Interviewer: How does a binder grip a site that combines an exposed strand edge, with backbone groups free to hydrogen-bond, and a helix rich in lysine and arginine? That is the problem posed by the osmotically inducible protein OsmC from the Asgard group.

The target sequence is: MSDSQEEHKYDMISNWVKDKIVTIEIEGRHNIQVATPPDFWSESPKDILSPEELFVASALSCYGVSLHGVAKRFHAEFKDFHLSASGTLKQGEYGWEFAQITIKAKIVVETKKDQKRMVKAAERAHRYCLVANSMKCPIHLDYEVVIG

The starting minibinder is: GKVVVEIEDENGNVIRFSLSIDPDDDLEEDVKDAVKLAIGFVLDTDDDDSEEAKEIAAIAASALVDKGQKEVRFETLKYSFRVYLQ

A model of the two together, with the target as the first chain:
């Protein structure tokens, strides 16, 4: 049983720009703008991300960066991988919420031995994704490992 | 062709993976491999050759390959599994 006090903080600020557009500002990073998406604001700028997209992107990117690291720990060699994700909103009793996020992966390996190892590594990358594990909605993983 | 395995946990999270059917192996072996890997996930072990995994894999492979069933479903350790050929 660990009584660790180790914590990590991720501080950021937001400033209003105009209309339904704000910034996200993190020290040492380029600022980004975030806007209400077209589903909820008909005049939403087409080139500005929404909070909904950032939510889905956080789950997808967490999986992607973890996949490489877990594959290395499992001595699983891969030639390439391709990722995508979708998030679905639903109207619940008290407003809109995410019903689910699905992450899809196609992983290319050289041998059947690497295929078996990558099947395990891909599951573990998902199981240990802290961002996805912090979300209340179901996070589905749909992946294939092909020899090619 | 693919062997597809779908695993659902008690919270409704679904993991689906598929493995290409190896033309150098028989279909029964591909199904067994996929099922053993899936059971290894819920046992949280790298040993997918446990006797339980082998037994379930053999039953699933017989159902899909020998008996021609369209899918096999089973539950173990509070996870639901669905296995089918695509």
């Amino acid at each position: 049983m660990s009584d660790s006090q180790e914590e990590h903080k991720y501080d950021m600020i937001s400033n209003w720009v105009k209309d339904k557009i704000v910034t996200i500002e993190i020290e040492g990073r380029h600022n980004i703008q975030v806007a209400t998406p077209p589903d909820f604001w008909s005049e939403s700028p087409k080139d500005i991300l929404s909070p909904e997209e950032l939510f889905v992107a956080s789950a997808l990117s967490c999986y992607g960066v973890s996949l490489h690291g877990v594959a290395k720990r499992f001595h699983a060699e891969f030639k390439d991988f391709h990722l995508s994700a979708s998030g679905t909103l639903k109207q619940g009793e008290y407003g809109w919420e995410f019903a689910q996020i699905t992450i899809k992966a196609k992983i290319v390996v050289e041998t059947k031995k690497d295929q078996k190892r990558m099947v395990k590594a891909a599951e573990r990358a998902h199981r240990y994704c802290l961002v996805a594990n912090s979300m209340k909605c179901p996070i589905h993983l749909d992946y294939e490992v092909v020899i090619g | 062709g693919k062997v597809v395995v779908e695993i659902e946990d008690e919270n409704g999270n679904v993991i689906r993976f598929s493995l290409s059917i190896d033309p150098d192996d028989d279909l029964e072996e591909d199904v067994k491999d996929a099922v053993k890997l899936a059971i290894g996930f819920v046992l949280d072990t790298d040993d997918d050759d446990s006797e339980e995994a082998k037994e379930i894999a053999a039953i699933a492979a017989s159902a899909l390959v020998d008996k021609g069933q369209k899918e096999v479903r089973f539950e173990t350790l509070k996870y639901s599994f669905r296995v089918y050929l695509q």

Designer: Every structure and outcome here is computed, with no laboratory measurement behind it. The binder has 86 residues, so any residue I number above 100 is the target's. The binder's second strand pairs with the target strand from His140 to Val145, while its first helix and nearby acidic loops face the target helix from Lys112 to Arg127. Each trial is compared with the parent, the best design so far.

Interviewer: What does p.Arg16Glu, in the second strand, do?

Designer: It ranks far lower. Arg16 pairs its backbone with Leu141 and Tyr143 and forms a salt bridge with Asp142, whereas the variant has no reliable pose. Glutamate probably turns that attraction into repulsion.

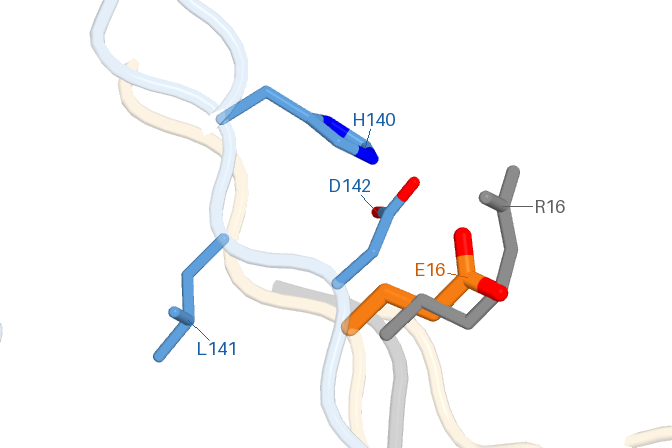
Position 16 in p.Arg16Glu beside target His140, Leu141 and Asp142, with the old side chain gray, the new one orange and the target blue. The close-ups each come from a single predicted structure, whose polar contacts are dashed; the text counts only contacts that most of the models share.

Interviewer: And p.Phe17Arg, p.Ser18Asn and p.Leu19Tyr, along the same strand?

Designer: Predicted binding is much weaker, with no dependable placement. In the parent, Phe17 rests against Val119 and Tyr143, Ser18 pairs with the target backbone, and Leu19 touches Gln115. Burying arginine's charge could be costly, but the mutations cannot be separated.

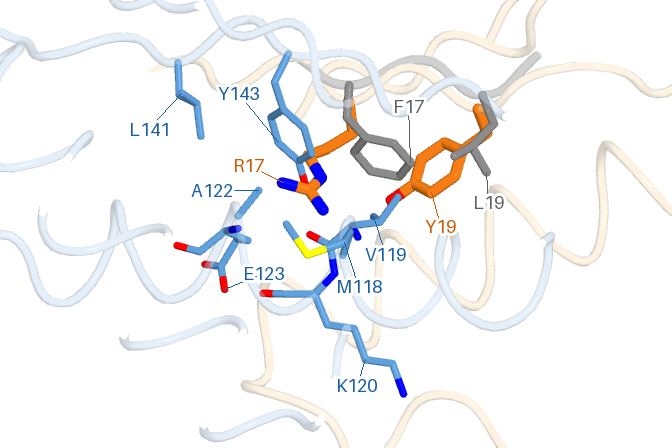
The p.Phe17Arg and p.Leu19Tyr side chains overlaid on the parent's pose, near target Val119 and Tyr143.

Interviewer: What about p.Val14Trp in the strand, with p.Asp33Phe and p.Ile39Val in the first helix?

Designer: This trial outperforms the parent in silico and replaces it. Trp14 keeps valine's backbone bonds and extends its packing from His140 to Thr102, Leu141 and Asp142. Phe33 gives up a salt bridge with Lys116 but still lies against it, while position 39 makes no lasting contact. Broader packing may explain the gain, though no single mutation can claim it.

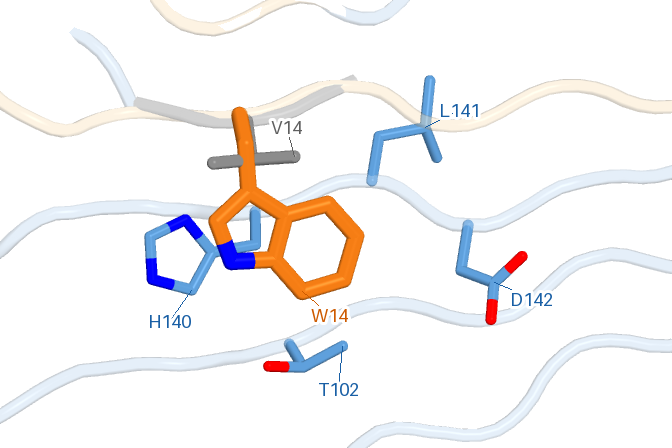
The p.Val14Trp mutation among target Thr102, His140, Leu141 and Asp142.

Interviewer: How do p.Ser18Asp and p.Leu19Gly fare?

Designer: They rank far lower, and the complex is left uncertain. The parent's Ser18 bonds to the backbone of Tyr143 and Val145, and Leu19 covers Gln115 and Val119. Aspartate and glycine both form strands poorly, which may loosen the pairing.

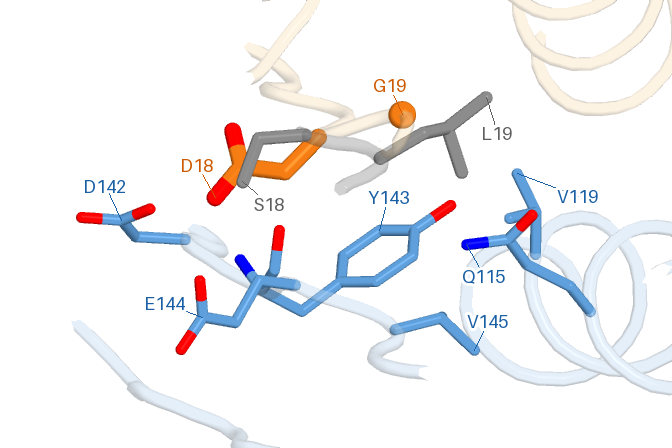
The p.Ser18Asp and p.Leu19Gly mutations overlaid on the parent's pose, by target Gln115, Val119 and Tyr143.

Interviewer: Suppose we take p.Phe17His with p.Phe33Tyr.

Designer: Predicted binding is weaker. His17 still meets Val119 and Tyr143, but Tyr33 only grazes Lys112, Gln115 and Lys116. The Ser18 bond to Val145 goes, as do the salt bridges from Asp30 and Asp48. Both rings become more polar, which may suit these spots less.

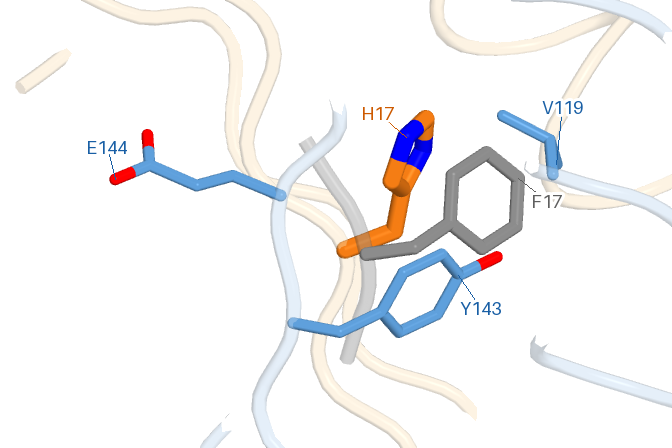
The p.Phe17His mutation next to target Val119 and Tyr143.

Interviewer: What comes of p.Asn13Gln in the strand and p.Leu37Phe in the helix?

Designer: The pair ranks higher and becomes the parent. Gln13 keeps the hydrogen bond to Ile139's backbone and now packs against Ile139 and His140 as well as Pro138. Phe37 stays on Val119 and Lys120, exchanging Lys116 for Glu123. Phe41 loses some packing, but Ser20 engages Val145 through Ile147, so a longer strand pairing may contribute.

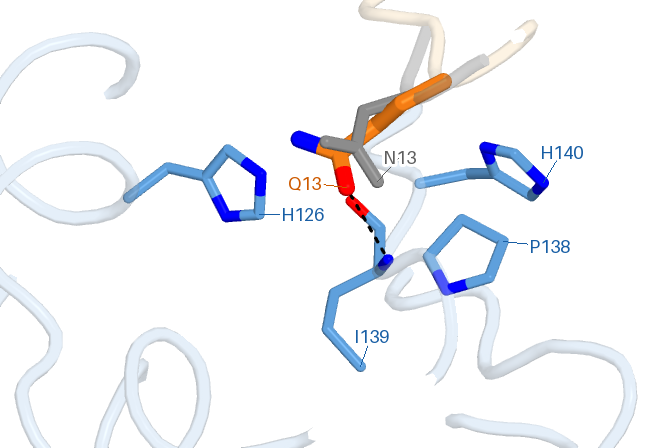
The p.Asn13Gln mutation near target Pro138, Ile139 and His140.

Interviewer: And tyrosines in the strand, p.Ile15Tyr and p.Ser18Tyr?

Designer: They underperform heavily in silico, leaving no credible pose. Ile15 fits against His126 and Leu141, and Ser18 pairs with the target strand. Either large ring might crowd the edge.

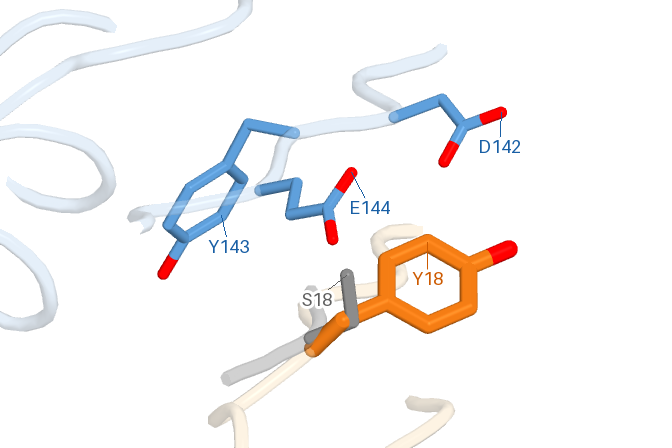
The p.Ser18Tyr mutation beside target Asp142, Tyr143 and Glu144.

Interviewer: What happens with p.Gln13Asn, p.Trp14Arg and p.Ile15Gly?

Designer: Predicted binding is far weaker, and the binder's position is unresolved. In the parent, these residues cover Pro138 through Asp142, plus Thr102 and His126. Asn13 works in earlier parents, so I suspect the loss of the tryptophan or isoleucine more.

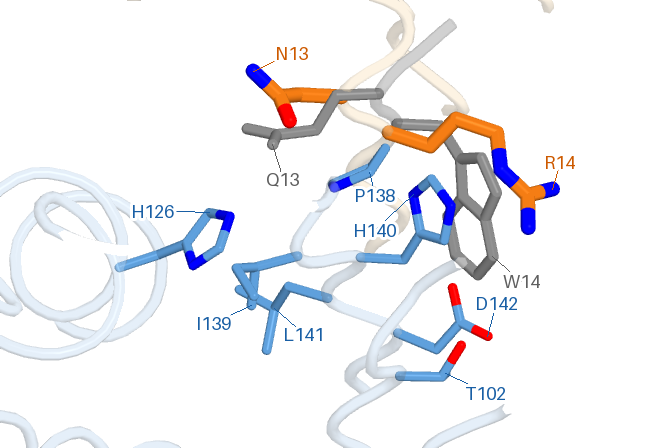
The p.Gln13Asn and p.Trp14Arg mutations near target Thr102, Pro138 and His140.

Interviewer: Take p.Trp14Glu with p.Tyr79His, in the fourth strand.

Designer: That ranks far lower. Tyr79 has no stable target contact, whereas Trp14 spreads across Thr102 and His140 through Asp142. With no trustworthy pose for the variant, I cannot tell which change matters.

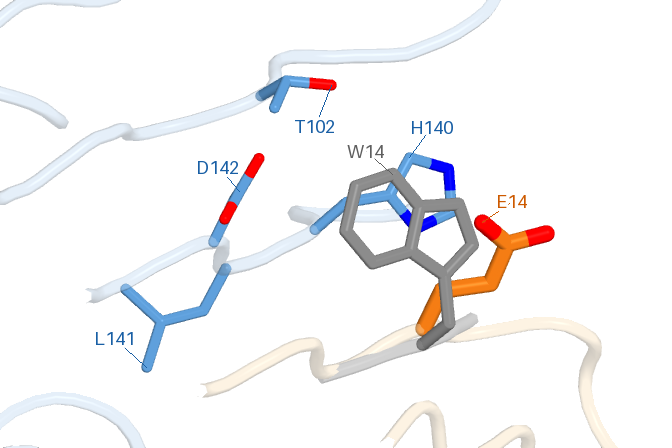
The p.Trp14Glu mutation by target Thr102, His140 and Asp142.

Interviewer: What about p.Gly40Ala in the first helix?

Designer: Predicted binding is essentially unchanged, so the parent stays. Neither residue holds a contact with the target, and the extra methyl seems tolerated. Elsewhere, Asp25 gains packing on Lys112 and Asp46 loses a salt bridge with Arg127.

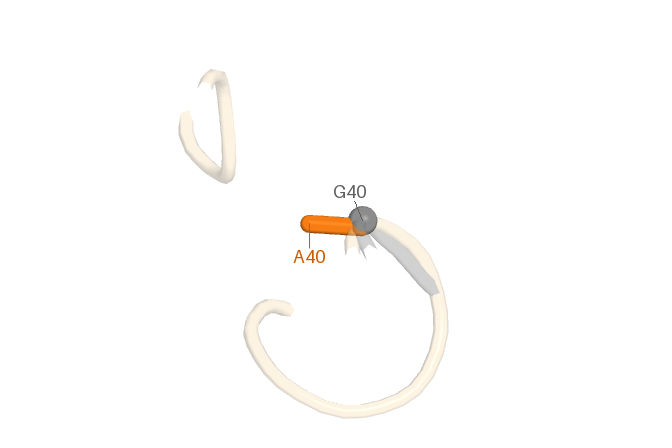
The p.Gly40Ala mutation, with no target residue close enough to draw.

Interviewer: And its neighbor, p.Phe41Ile?

Designer: It ranks higher and is carried forward. Both side chains pack against Glu123, while Asp44 takes over from Asp46 in pairing with Arg127. The smaller side chain may let the adjoining loop settle, but the contacts do not clearly explain the gain.

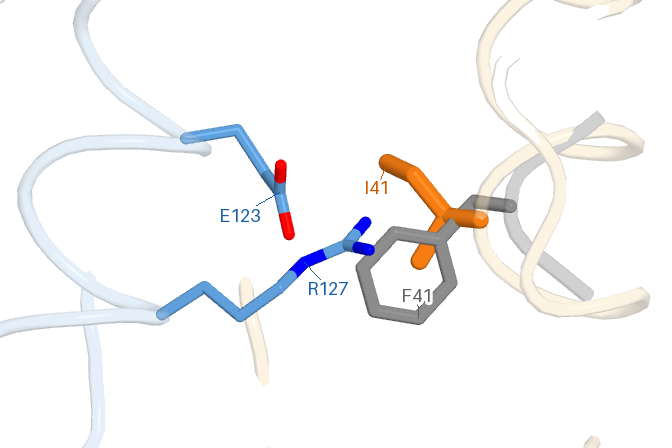
The p.Phe41Ile mutation near target Glu123 and Arg127.

Interviewer: What does p.Phe17His do alone?

Designer: It underperforms by a wide margin in silico, with no reliable pose. Phenylalanine sits on Val119 and Tyr143, where the target's helix meets its strand. Together with the earlier histidine and arginine trials, this suggests that the spot needs a nonpolar side chain.

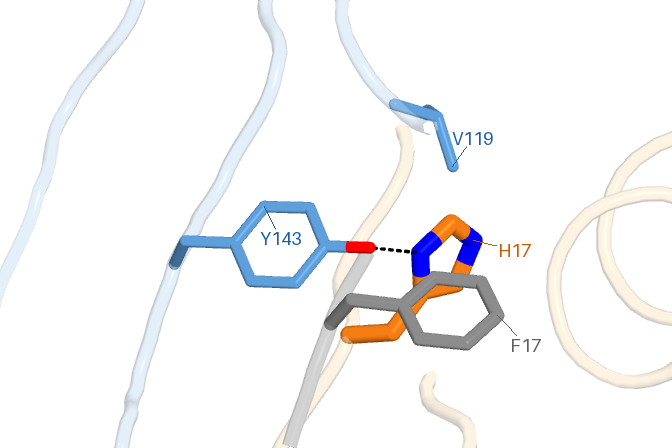
Position 17 in p.Phe17His, with target Val119 and Tyr143.

Interviewer: How about p.Trp14Glu with p.Ala60Val in the second helix and p.Ser80Arg in the fourth strand?

Designer: Predicted binding is much weaker. Glu14 keeps the backbone bonds and touches His140, but loses the packing on Thr102, Leu141 and Asp142, and Gln13 leaves Pro138. Positions 60 and 80 stay off the target, though they could affect the binder's fold.

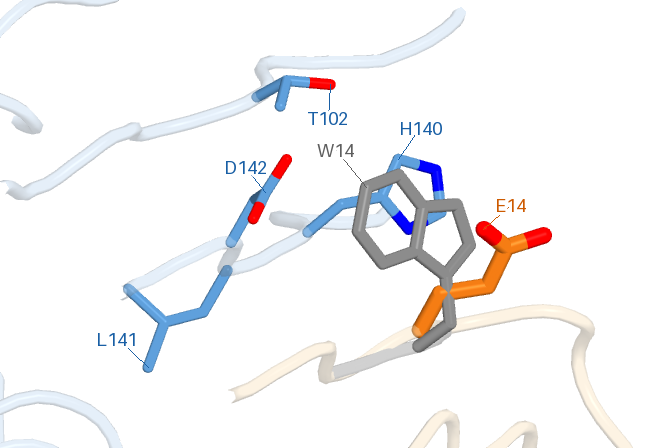
The p.Trp14Glu mutation facing target His140, Leu141 and Asp142.

Interviewer: What is the effect of p.Leu19Asn?

Designer: It ranks far lower. Asn19 hydrogen-bonds to Gln115 where leucine packs against it, but Ser20 loses its own bonds to Gln115, and Ser18 its pairing with Val145. Leucine's nonpolar bulk probably steadies this end of the strand better than a new polar bond does.

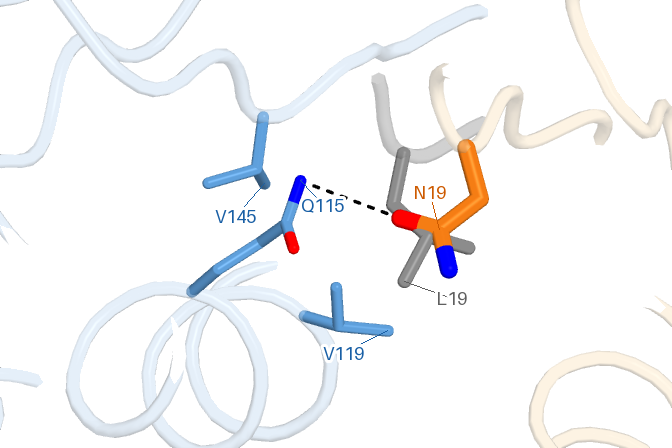
The p.Leu19Asn mutation among target Gln115, Val119 and Val145.

Interviewer: And p.Trp14Glu with p.Tyr79His and the loop mutation p.Asp24Ser?

Designer: This ranks about level with the parent, which stays. Glu14 again keeps its backbone bonds and loses most of its packing, Gln13 leaves Pro138, and positions 24 and 79 make no persistent contact. Trp14 is evidently dispensable in some settings, and the contacts do not explain why.

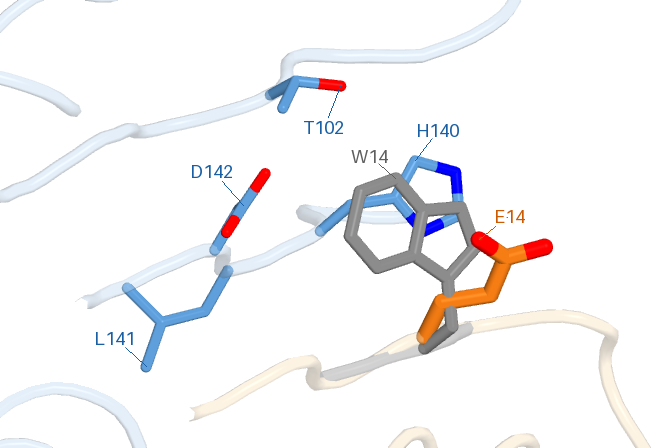
Position 14 in p.Trp14Glu, with target Thr102 and His140.

Interviewer: What of p.Asp48Glu, in the loop after the first helix, with p.Ser80Arg?

Designer: Predicted binding barely moves, and neither is kept. Glu48 preserves the salt bridge with Lys120, suggesting that either acid can reach. Arg80 stays clear of the target, and the loss of Asp44's bridge to Arg127 has little apparent cost.

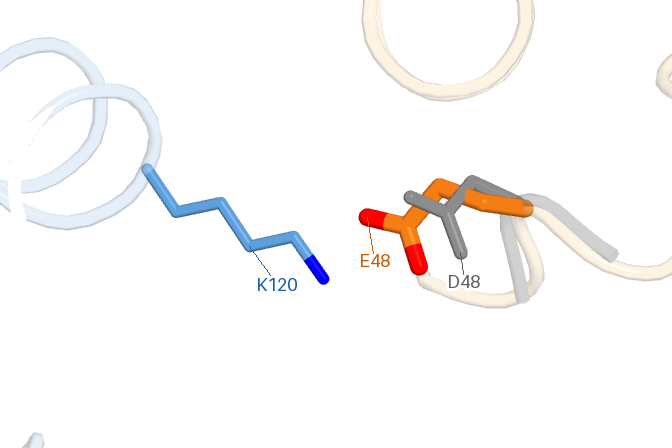
The p.Asp48Glu mutation beside target Lys120.

Interviewer: How do p.Ser20Trp, p.Asp25Phe and p.Phe33Tyr fare together?

Designer: They rank far lower. Trp20 contacts Glu144 and Val146 but forfeits serine's hydrogen bonds to Gln115, Val145 and Ile147. Phe25 trades a salt bridge with Lys112 for packing, and Tyr33 keeps Lys116 but leaves Val119 and Lys120. Asp48's bridge goes too. Any of these losses could contribute.

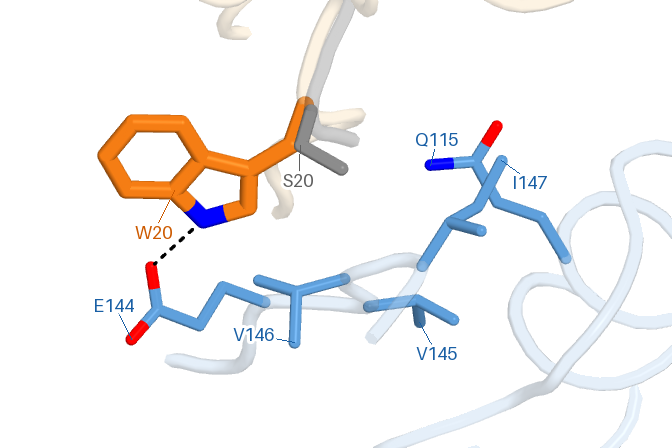
The p.Ser20Trp mutation near target Gln115, Glu144 and Val146.

Interviewer: And p.Arg16Glu, p.Ser20Ile and p.Asp46Arg?

Designer: Predicted binding is far weaker, with no convincing pose. The parent's Arg16 pairs with Asp142 and its Asp46 with Arg124, so both reversals would bring like charges together. Isoleucine also lacks serine's hydroxyl. The first mutation, already damaging alone, might be enough.

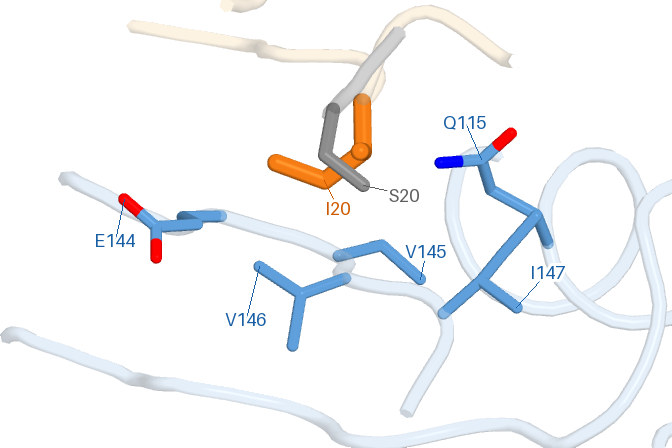
The p.Ser20Ile mutation overlaid on the parent's pose, by target Gln115, Val145 and Ile147.

Interviewer: What about p.Trp14Glu with the loop mutation p.Thr76Leu?

Designer: It underperforms in silico. Glu14 retains its backbone bonds but packs only on His140, and position 76 has no regular target contact. Losing the ring's coverage may cost something, although the mixed glutamate results imply that context matters.

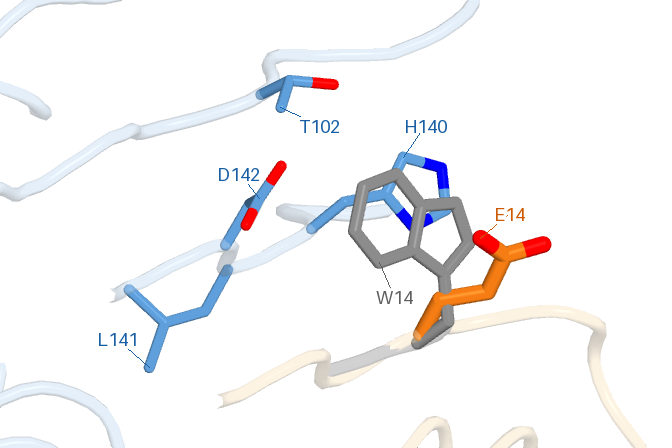
The p.Trp14Glu mutation alongside target Thr102, His140 and Leu141.

Interviewer: With the trials complete, which design leads?

Designer: The one carrying p.Asn13Gln, p.Val14Trp, p.Asp33Phe, p.Leu37Phe, p.Ile39Val and p.Phe41Ile. It ranks far higher than the start, with a confidently predicted interface.

Its sequence is: GKVVVEIEDENGQWIRFSLSIDPDDDLEEDVKFAVKFAVGIVLDTDDDDSEEAKEIAAIAASALVDKGQKEVRFETLKYSFRVYLQ

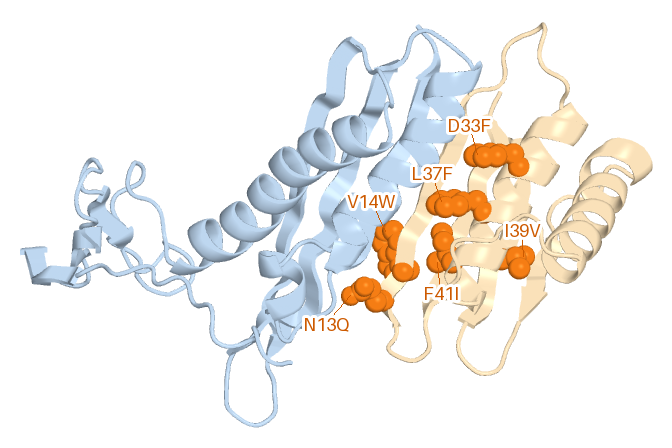
The whole final complex, with the target pale blue, the binder pale orange and side chains that differ from the start as orange spheres.

Interviewer: So what does this target want from a binder?

Designer: The predictions favor a strand from position 13 to 20 running along the target's edge, with a positive charge at 16 for Asp142 and nonpolar side chains at 17 and 19 for Val119, Tyr143 and Gln115. Less directly, they support Gln13, Ile15, small serines at 18 and 20, and a broad ring at 14, though that ring is not always needed.

Against the target helix, they favor isoleucine at 41 and, from combined trials, phenylalanines at 33 and 37, surrounded by acids at 25, 29, 30, 44, 46 and 48 that meet its lysines and arginines. They argue against an acid at 16, polar residues at 17 or 19 and, more tentatively, glycine within the strand, bulk at 18 or 20, and tyrosine at 33.